The target was nuclear transport factor 2 from Ciliophora.

Target sequence: MADFNSVGLQFVQYYYNQFQVNRAELTNLFTDQSMLSFEGEHFRGTQQIIQKFQSLGMQKISHQIVTHDVQPSSTPGGIIIFVTGLLKMDEDAPMKFTQVFHLNQTPSGSYYVHNTVFRLNLG

Starting minibinder sequence: SLEELRRRAERLVEEAYARLPETLSEGDAKLIARGMRFFIKFNPFTGFSASKIEQFVQELKVAFELSDAEADVVRRALSQL

Predicted complex (target, then binder):
């Protein structure tokens, strides 16, 4: 029986590490059916999603995970992940963020992002 | 270039921060300035739209209970991009 908590934590650690050091590698996590919402703007499919990530105007970015919550979703093998954390860009002071992932699983057992929603927490 | 974007973002944020009224707490003013830096870096220099700026300004207005005048300081700074 797969431990959804362990899968979720391993996924977000991988995700944020690749986001920080090699965003092009995240291409492998999305499909043509994936959707990103980034500060309220929607991007559909791998091409649009990676183009958004690569368009961001900072040299350095880092994420510190403060909390994560993981649940099985209603889809077979699906996982919902809720992350709160601190985002730092370049030498700016950090800002709180929230991000949600819905992972689905291929028949071969690989996980991919079906949905993700990202928001800075203002105020 | 990223370096040019950083210099322009710094100037615009500093101008807005200096014009925010003293009725805002220093903590709130710093958070607003920080949010502006993130907004600029999240949206490529040539990709800003009036609707994105207005959405961000309205989010700040709610989060910090800004007056119209305070919100206008942020809007004007971001509209210079």
């Amino acid at each position: 029986m797969a431990d959804f908590n362990s899968v979720g934590l391993q996924f977000v650690q991988y995700y944020y590490n690749q986001f920080q050091v090699n965003r092009a590698e995240l291409t492998n996590l999305f499909t043509d059916q994936s959707m990103l919402s980034f500060e309220g703007e929607h991007f559909r499919g791998t091409q649009q999603i990676i183009q958004k990530f690569q368009s961001l105007g900072m040299q350095k970015i880092s994420h510190q995970i403060v909390t994560h919550d993981v649940q099985p979703s209603s889809t077979p093998g699906g996982i919902i992940i809720f992350v709160t954390g601190l985002l730092k860009m370049d030498e700016d002071a950090p800002m709180k963020f929230t991000q949600v992932f819905h992972l689905n699983q291929t028949p071969s057992g690989s996980y991919y992002v079906h949905n993700t929603v990202f928001r800075l927490n203002l105020g | 270039s990223l370096e040019e974007l950083r210099r322009r973002a710094e100037r615009l944020v500093e101008e807005a921060y200096a014009r925010l009224p003293e009725t805002l707490s220093e903590g709130d003013a710093k958070l607003i300035a920080r949010g502006m830096r993130f907004f600029i870096k999240f949206n490529p220099f040539t990709g800003f739209s009036a609707s994105k700026i207005e959405q961000f300004v309205q989010e700040l207005k709610v989060a910090f209970e800004l007056s119209d005048a305070e919100a206008d300081v942020v809007r004007r700074a971001l509209s210079q991009l």

All structures and binding outcomes described here were computed predictions, not measurements.

## Trial 1: F42L and K52T

F42L replaced a binder ring that lay against target Phe38, Glu39, Met58, Leu87, Met89, Phe118 and Leu120, while K52T removed a salt bridge to target Glu41. The variant scored far below the starting design, the first incumbent, and could not be placed reliably on the target. Leucine may have underfilled this largely hydrophobic pocket, although the lost charge could also have mattered.

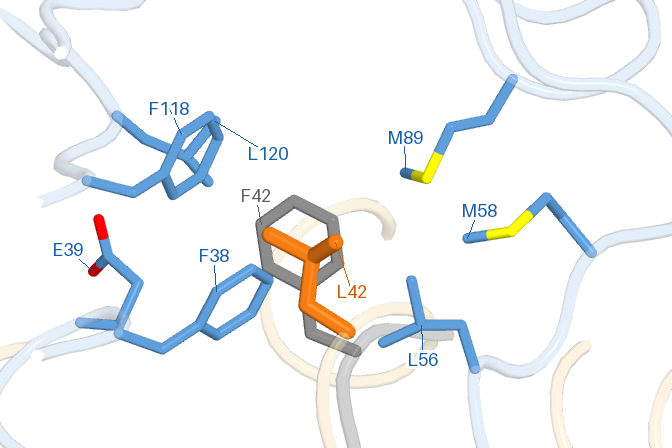
F42L is shown with target Phe38, Met58, Met89 and Phe118, with the old side chain gray, the new one orange and target residues blue. In every panel, a dashed line is a polar contact in that particular model; some don't hold up in repeat predictions, and the text doesn't count them.

## Trial 2: R34W and F38I

R34W and F38I altered the binder's second helix, where Arg34 touched target Ala93 and Met95 and hydrogen-bonded to the Pro94 backbone. Binder Phe38 rested on target Leu87, Met89, Met95 and Leu120. The pair came out far behind in the prediction. No dependable binding geometry emerged, perhaps because bulky tryptophan or branched isoleucine fitted this surface poorly.

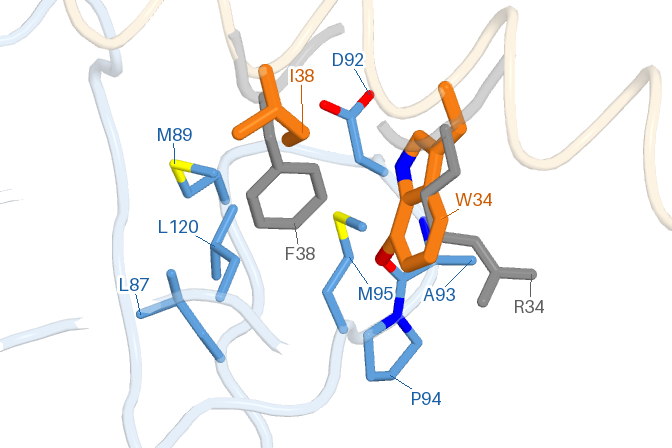
R34W and F38I appear beside target Leu87, Met89, Pro94 and Met95.

## Trial 3: L5A and R37E

L5A shortened binder Leu5, which had no lasting target contact, and R37E reversed the charge of a residue that grazed target Asp92. The changes were computed to be strongly unfavorable, and the binder's placement became uncertain. Glutamate may have repelled Asp92, or alanine may have loosened the binder's own fold.

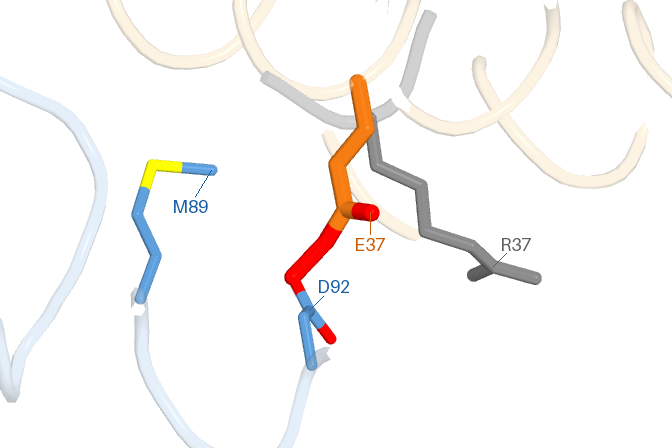
R37E is drawn with target Met89 and Asp92.

## Trial 4: E59D and A63K

E59D and A63K lay in the binder's third helix. Its Glu59 formed a salt bridge with target Arg119 near target Glu39, and its Ala63 touched target Leu122. This variant scored below the incumbent. Aspartate kept the bridge and lysine hydrogen-bonded to the Leu122 backbone, but binder Pro44, Phe56 and Phe64 lost packing, which possibly outweighed the new bond.

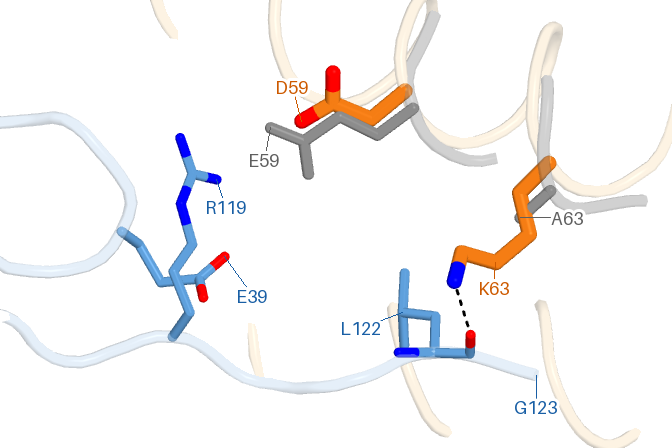
E59D and A63K are shown with target Glu39, Arg119, Leu122 and Gly123.

## Trial 5: S1N and F42M

S1N changed the binder's first residue, which made no stable target contact, and F42M replaced the ring in the hydrophobic pocket. The prediction put the pair behind the incumbent. Methionine reached target Phe38, Leu56 and Met58 but missed Leu87, Met89, Phe118 and Leu120, suggesting that a flexible chain only partly substituted for a broad ring.

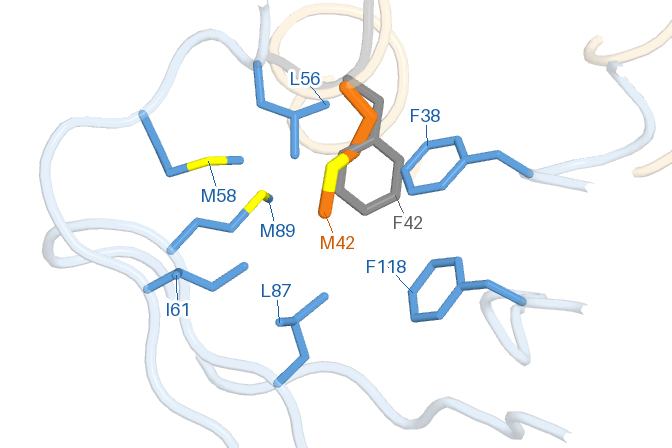
F42M appears among target Phe38, Leu56, Met58 and Phe118.

## Trial 6: K52A and F64Y

K52A removed the binder's salt bridge to target Glu41, and F64Y added a hydroxyl to a ring resting on target Gly123. Together they were computed to be unfavorable. Alanine made no persistent contact, tyrosine only brushed target Leu122, and contacts along the binder's first helix shifted. The missing bridge was a plausible cause, though it was not isolated.

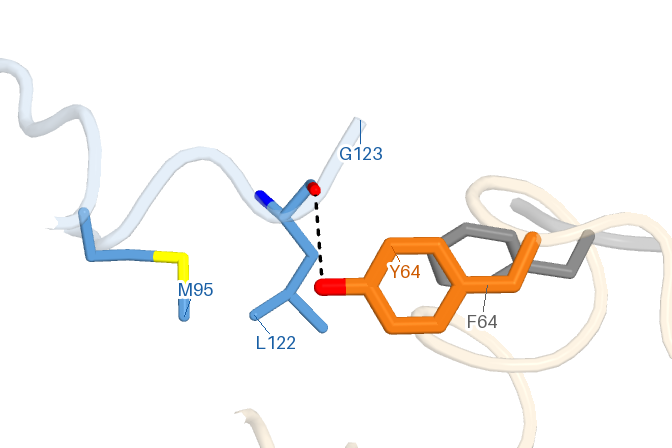
F64Y is drawn near target Met95, Leu122 and Gly123.

## Trial 7: F38Q and E59A

F38Q replaced the binder ring lying on target Leu87, Met89, Met95 and Leu120, and E59A removed the salt bridge to target Arg119. The result scored far below the incumbent, with no trustworthy bound arrangement. A polar amide probably suited the hydrophobic patch poorly, and losing the bridge may have added to the cost.

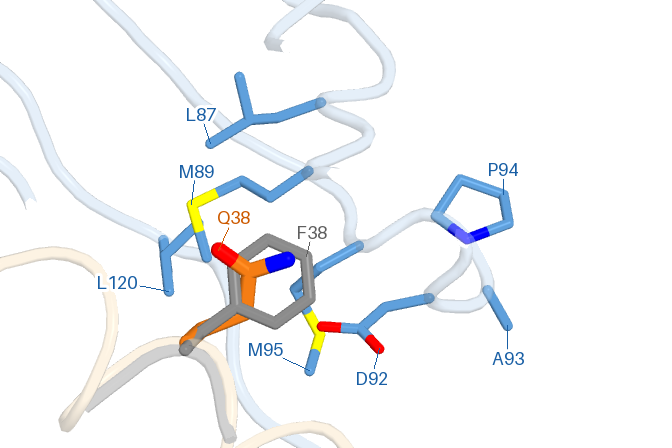
F38Q, laid onto the earlier design's pose, is shown with target Leu87, Met89, Met95 and Leu120.

## Trial 8: G35A and F45Q

G35A added a methyl group where binder Gly35 skimmed target Met95, while F45Q replaced a ring with no consistent target contact. The variant came out ahead in the prediction, and both changes were carried forward. Alanine packed against Met95, glutamine made no steady contact, and binder Phe56 left target Leu122. The added packing, alanine's greater helix propensity or the removal of an unused hydrophobic group could each have helped.

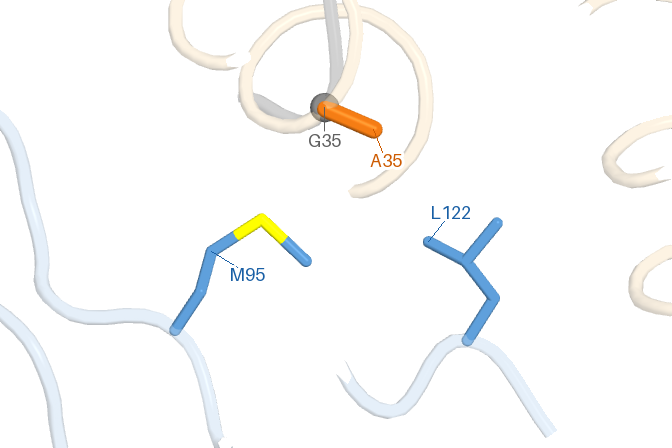
G35A appears beside target Met95 and Leu122.

## Trial 9: F38T and L60V

F38T shrank the binder residue covering target Leu87, Met89, Met95 and Leu120, and L60V shortened one that touched target Leu122 in the new incumbent. The combination scored below that design. Threonine retained only Met89 and Leu120, and valine scarcely reached Leu122. Both side chains were probably too short for these surfaces.

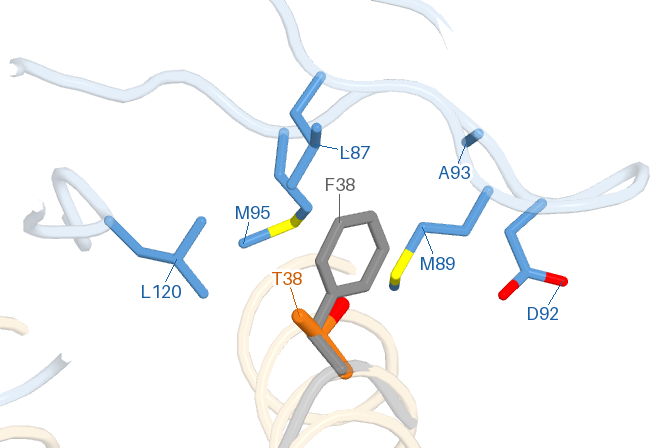
F38T is shown with target Leu87, Met89, Met95 and Leu120.

## Trial 10: R37K and F38I

R37K exchanged the arginine that grazed target Asp92, and F38I again replaced the ring on the target's Leu87 and Met95 patch. The pair was computed to be unfavorable. Lysine gained a salt bridge with Asp92, but isoleucine lost Leu87, and binder Ala35 and Leu60 lost their packing. The added charge pair apparently did not offset the poorer hydrophobic fit.

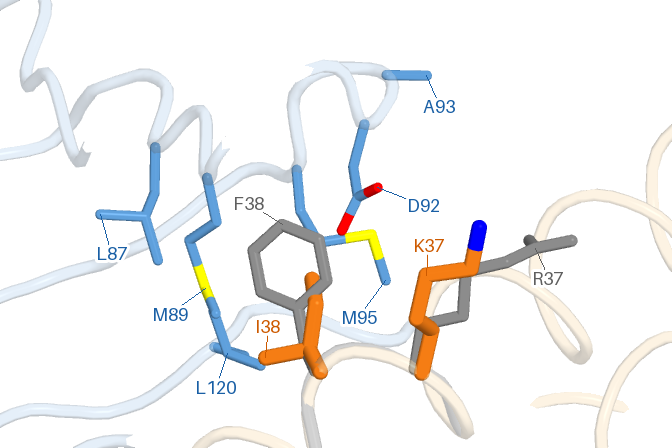
R37K and F38I are drawn with target Leu87, Met89, Asp92 and Met95.

## Trial 11: F38W and F42Y

F38W and F42Y enlarged the binder rings that shared target Leu87, Met89 and Leu120. In the prediction, the variant fell far behind the incumbent. Tryptophan reached target Met58 and Ile61 but left Met95, while tyrosine packed only against target Phe38 and Glu39. The larger rings may have competed for space, or the pocket may have offered the hydroxyl no partner.

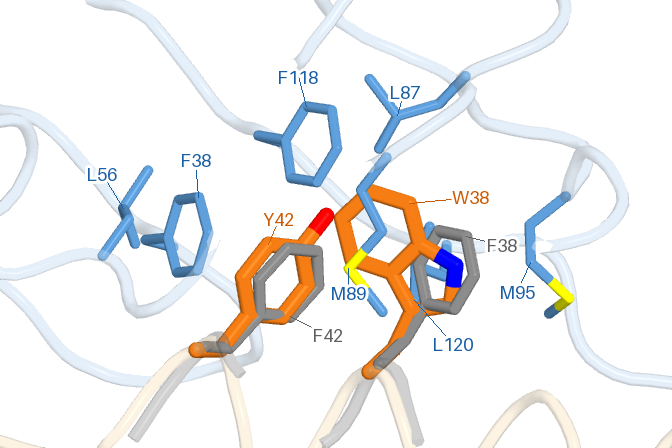
F38W and F42Y appear among target Phe38, Leu87, Met89, Phe118 and Leu120.

## Trial 12: R34A and F38L

R34A trimmed the arginine contacting target Ala93, Pro94 and Met95, and F38L replaced the neighboring ring on target Leu87, Met89, Met95 and Leu120. These changes scored far below the incumbent. Leucine kept the ring's partners and alanine touched target Asp92, but binder Lys41 lost its backbone hydrogen bond with target Gly57 and its salt bridge with target Asp90. The helix may have settled differently, spreading the cost beyond the changed positions.

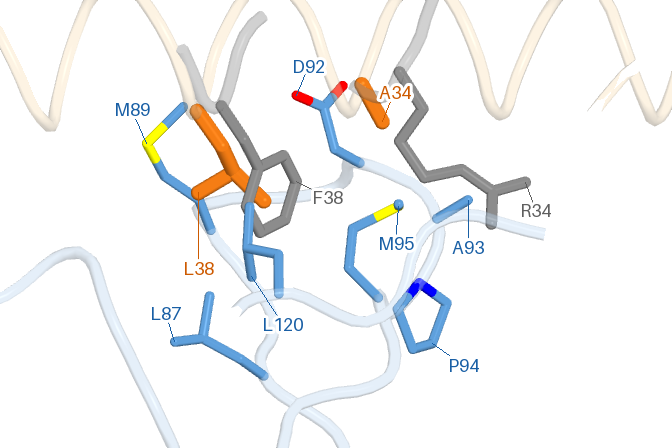
R34A and F38L are shown beside target Leu87, Met89, Asp92 and Met95.

## Trial 13: F42G and N43Q

F42G removed the binder's pocket-filling side chain, and N43Q lengthened a residue in marginal contact with target Glu41 and Lys52. The computed effect was strongly unfavorable. Glycine kept only its backbone hydrogen bond to target Lys52, and glutamine found no steady partner. The vacated pocket was the likeliest explanation.

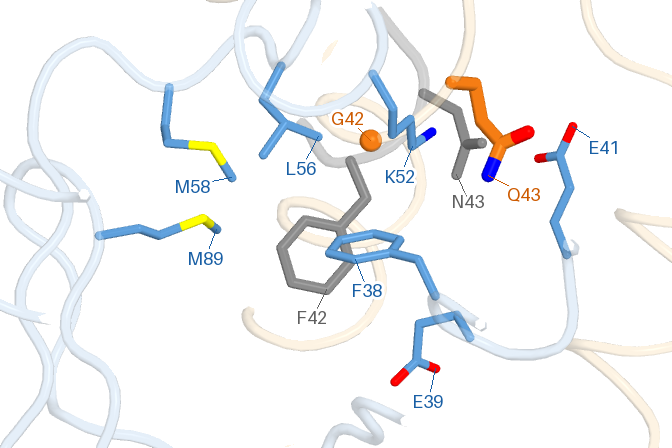
F42G and N43Q are drawn with target Phe38, Glu41, Lys52 and Met58.

## Trial 14: R34T and F38Y

R34T replaced the arginine bonded to the target's Pro94 backbone, and F38Y added a hydroxyl to the ring on target Leu87, Met89, Met95 and Leu120. The variant scored above the incumbent and replaced it. Tyrosine preserved the ring's packing and added hydrogen bonds to the backbone of target Leu87, Met89 and Ala93. Threonine lost the Pro94 bond but still touched Ala93 and Met95, while binder Ala35 and Leu60 lost packing. The tyrosine's new bonds plausibly outweighed these losses, although neither change was tested alone.

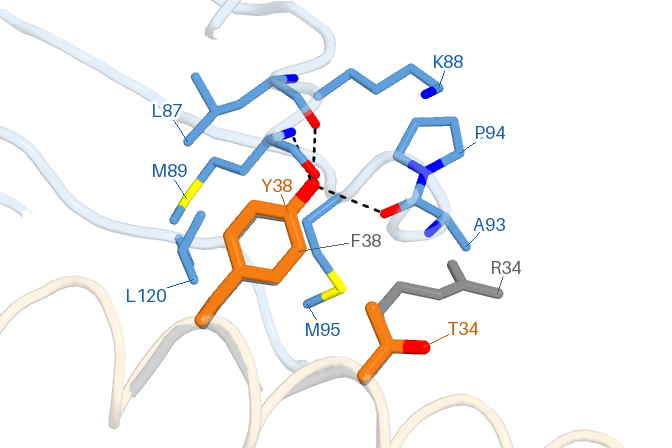
R34T and F38Y appear with target Leu87, Met89, Ala93 and Met95.

## Trial 15: R37Y and F42I

R37Y replaced an arginine that now lay against target Asp92, and F42I put a branched side chain in place of the pocket ring. The pair came out far behind the incumbent in the prediction. Tyrosine hardly met Asp92, and isoleucine lost target Met58, Leu87, Phe118 and Leu120. Incomplete filling of the pocket again seemed likely, perhaps compounded by the lost positive charge.

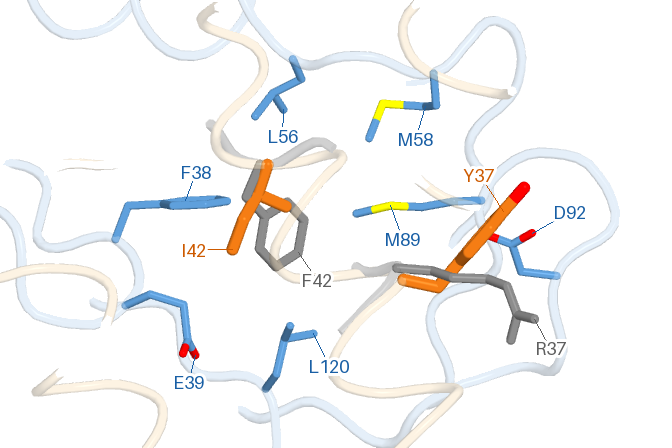
R37Y and F42I are shown with target Phe38, Met58, Met89, Asp92 and Leu120.

## Trial 16: L31H and P44I

L31H changed a leucine resting on target Met95, and P44I changed a proline lying against target Ser55, Leu56 and Gly57. The changes were computed to be favorable and were kept. Histidine only brushed Met95 and isoleucine only grazed Gly57, so their own contacts did not explain the gain. Binder Ala35 regained Met95, however, and binder Gln45 hydrogen-bonded to the Ser55 backbone. Removing proline may have let the end of the helix settle better.

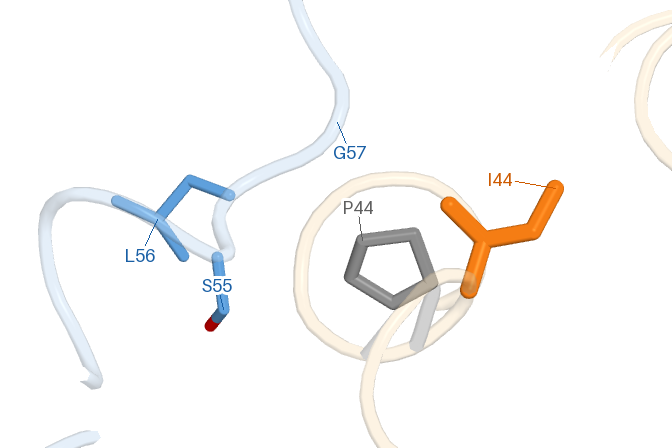
P44I is drawn beside target Ser55, Leu56 and Gly57.

## Final design and target preferences

The best design combined L31H, R34T, G35A, F38Y, P44I and F45Q. It scored far above the starting design, and its interface was predicted with confidence.

Final sequence: SLEELRRRAERLVEEAYARLPETLSEGDAKHIATAMRYFIKFNIQTGFSASKIEQFVQELKVAFELSDAEADVVRRALSQL

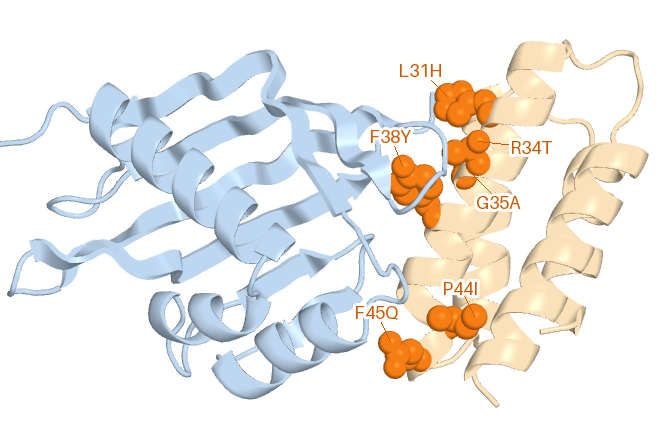
The whole final complex is shown with the target pale blue, the binder pale orange and side chains that differ from the start as orange spheres.

The predictions favored an interface built on two aromatic residues in the binder's second helix. Position 42 called for phenylalanine in the hydrophobic pocket around target Phe38, Leu87, Met89, Phe118 and Leu120. Position 38 did best as tyrosine, alongside Thr34, combining hydrophobic packing with hydrogen bonds to the target backbone.

Around this core, the favored design placed small Ala35 against target Met95 and polar Gln45 at target Ser55. It also kept complementary charges: binder Lys41 with target Asp90 and Asp92, binder Lys52 with target Glu41, and binder Glu59 with target Arg119.

The predictions disfavored variants with nonaromatic residues at binder position 38 or 42, tryptophan and tyrosine there together, an acidic residue facing target Asp92, or broken flanking salt bridges. Because changes came in pairs, these preferences remained inferences, but extra polar contacts at the rim never rescued a design that had lost either central ring.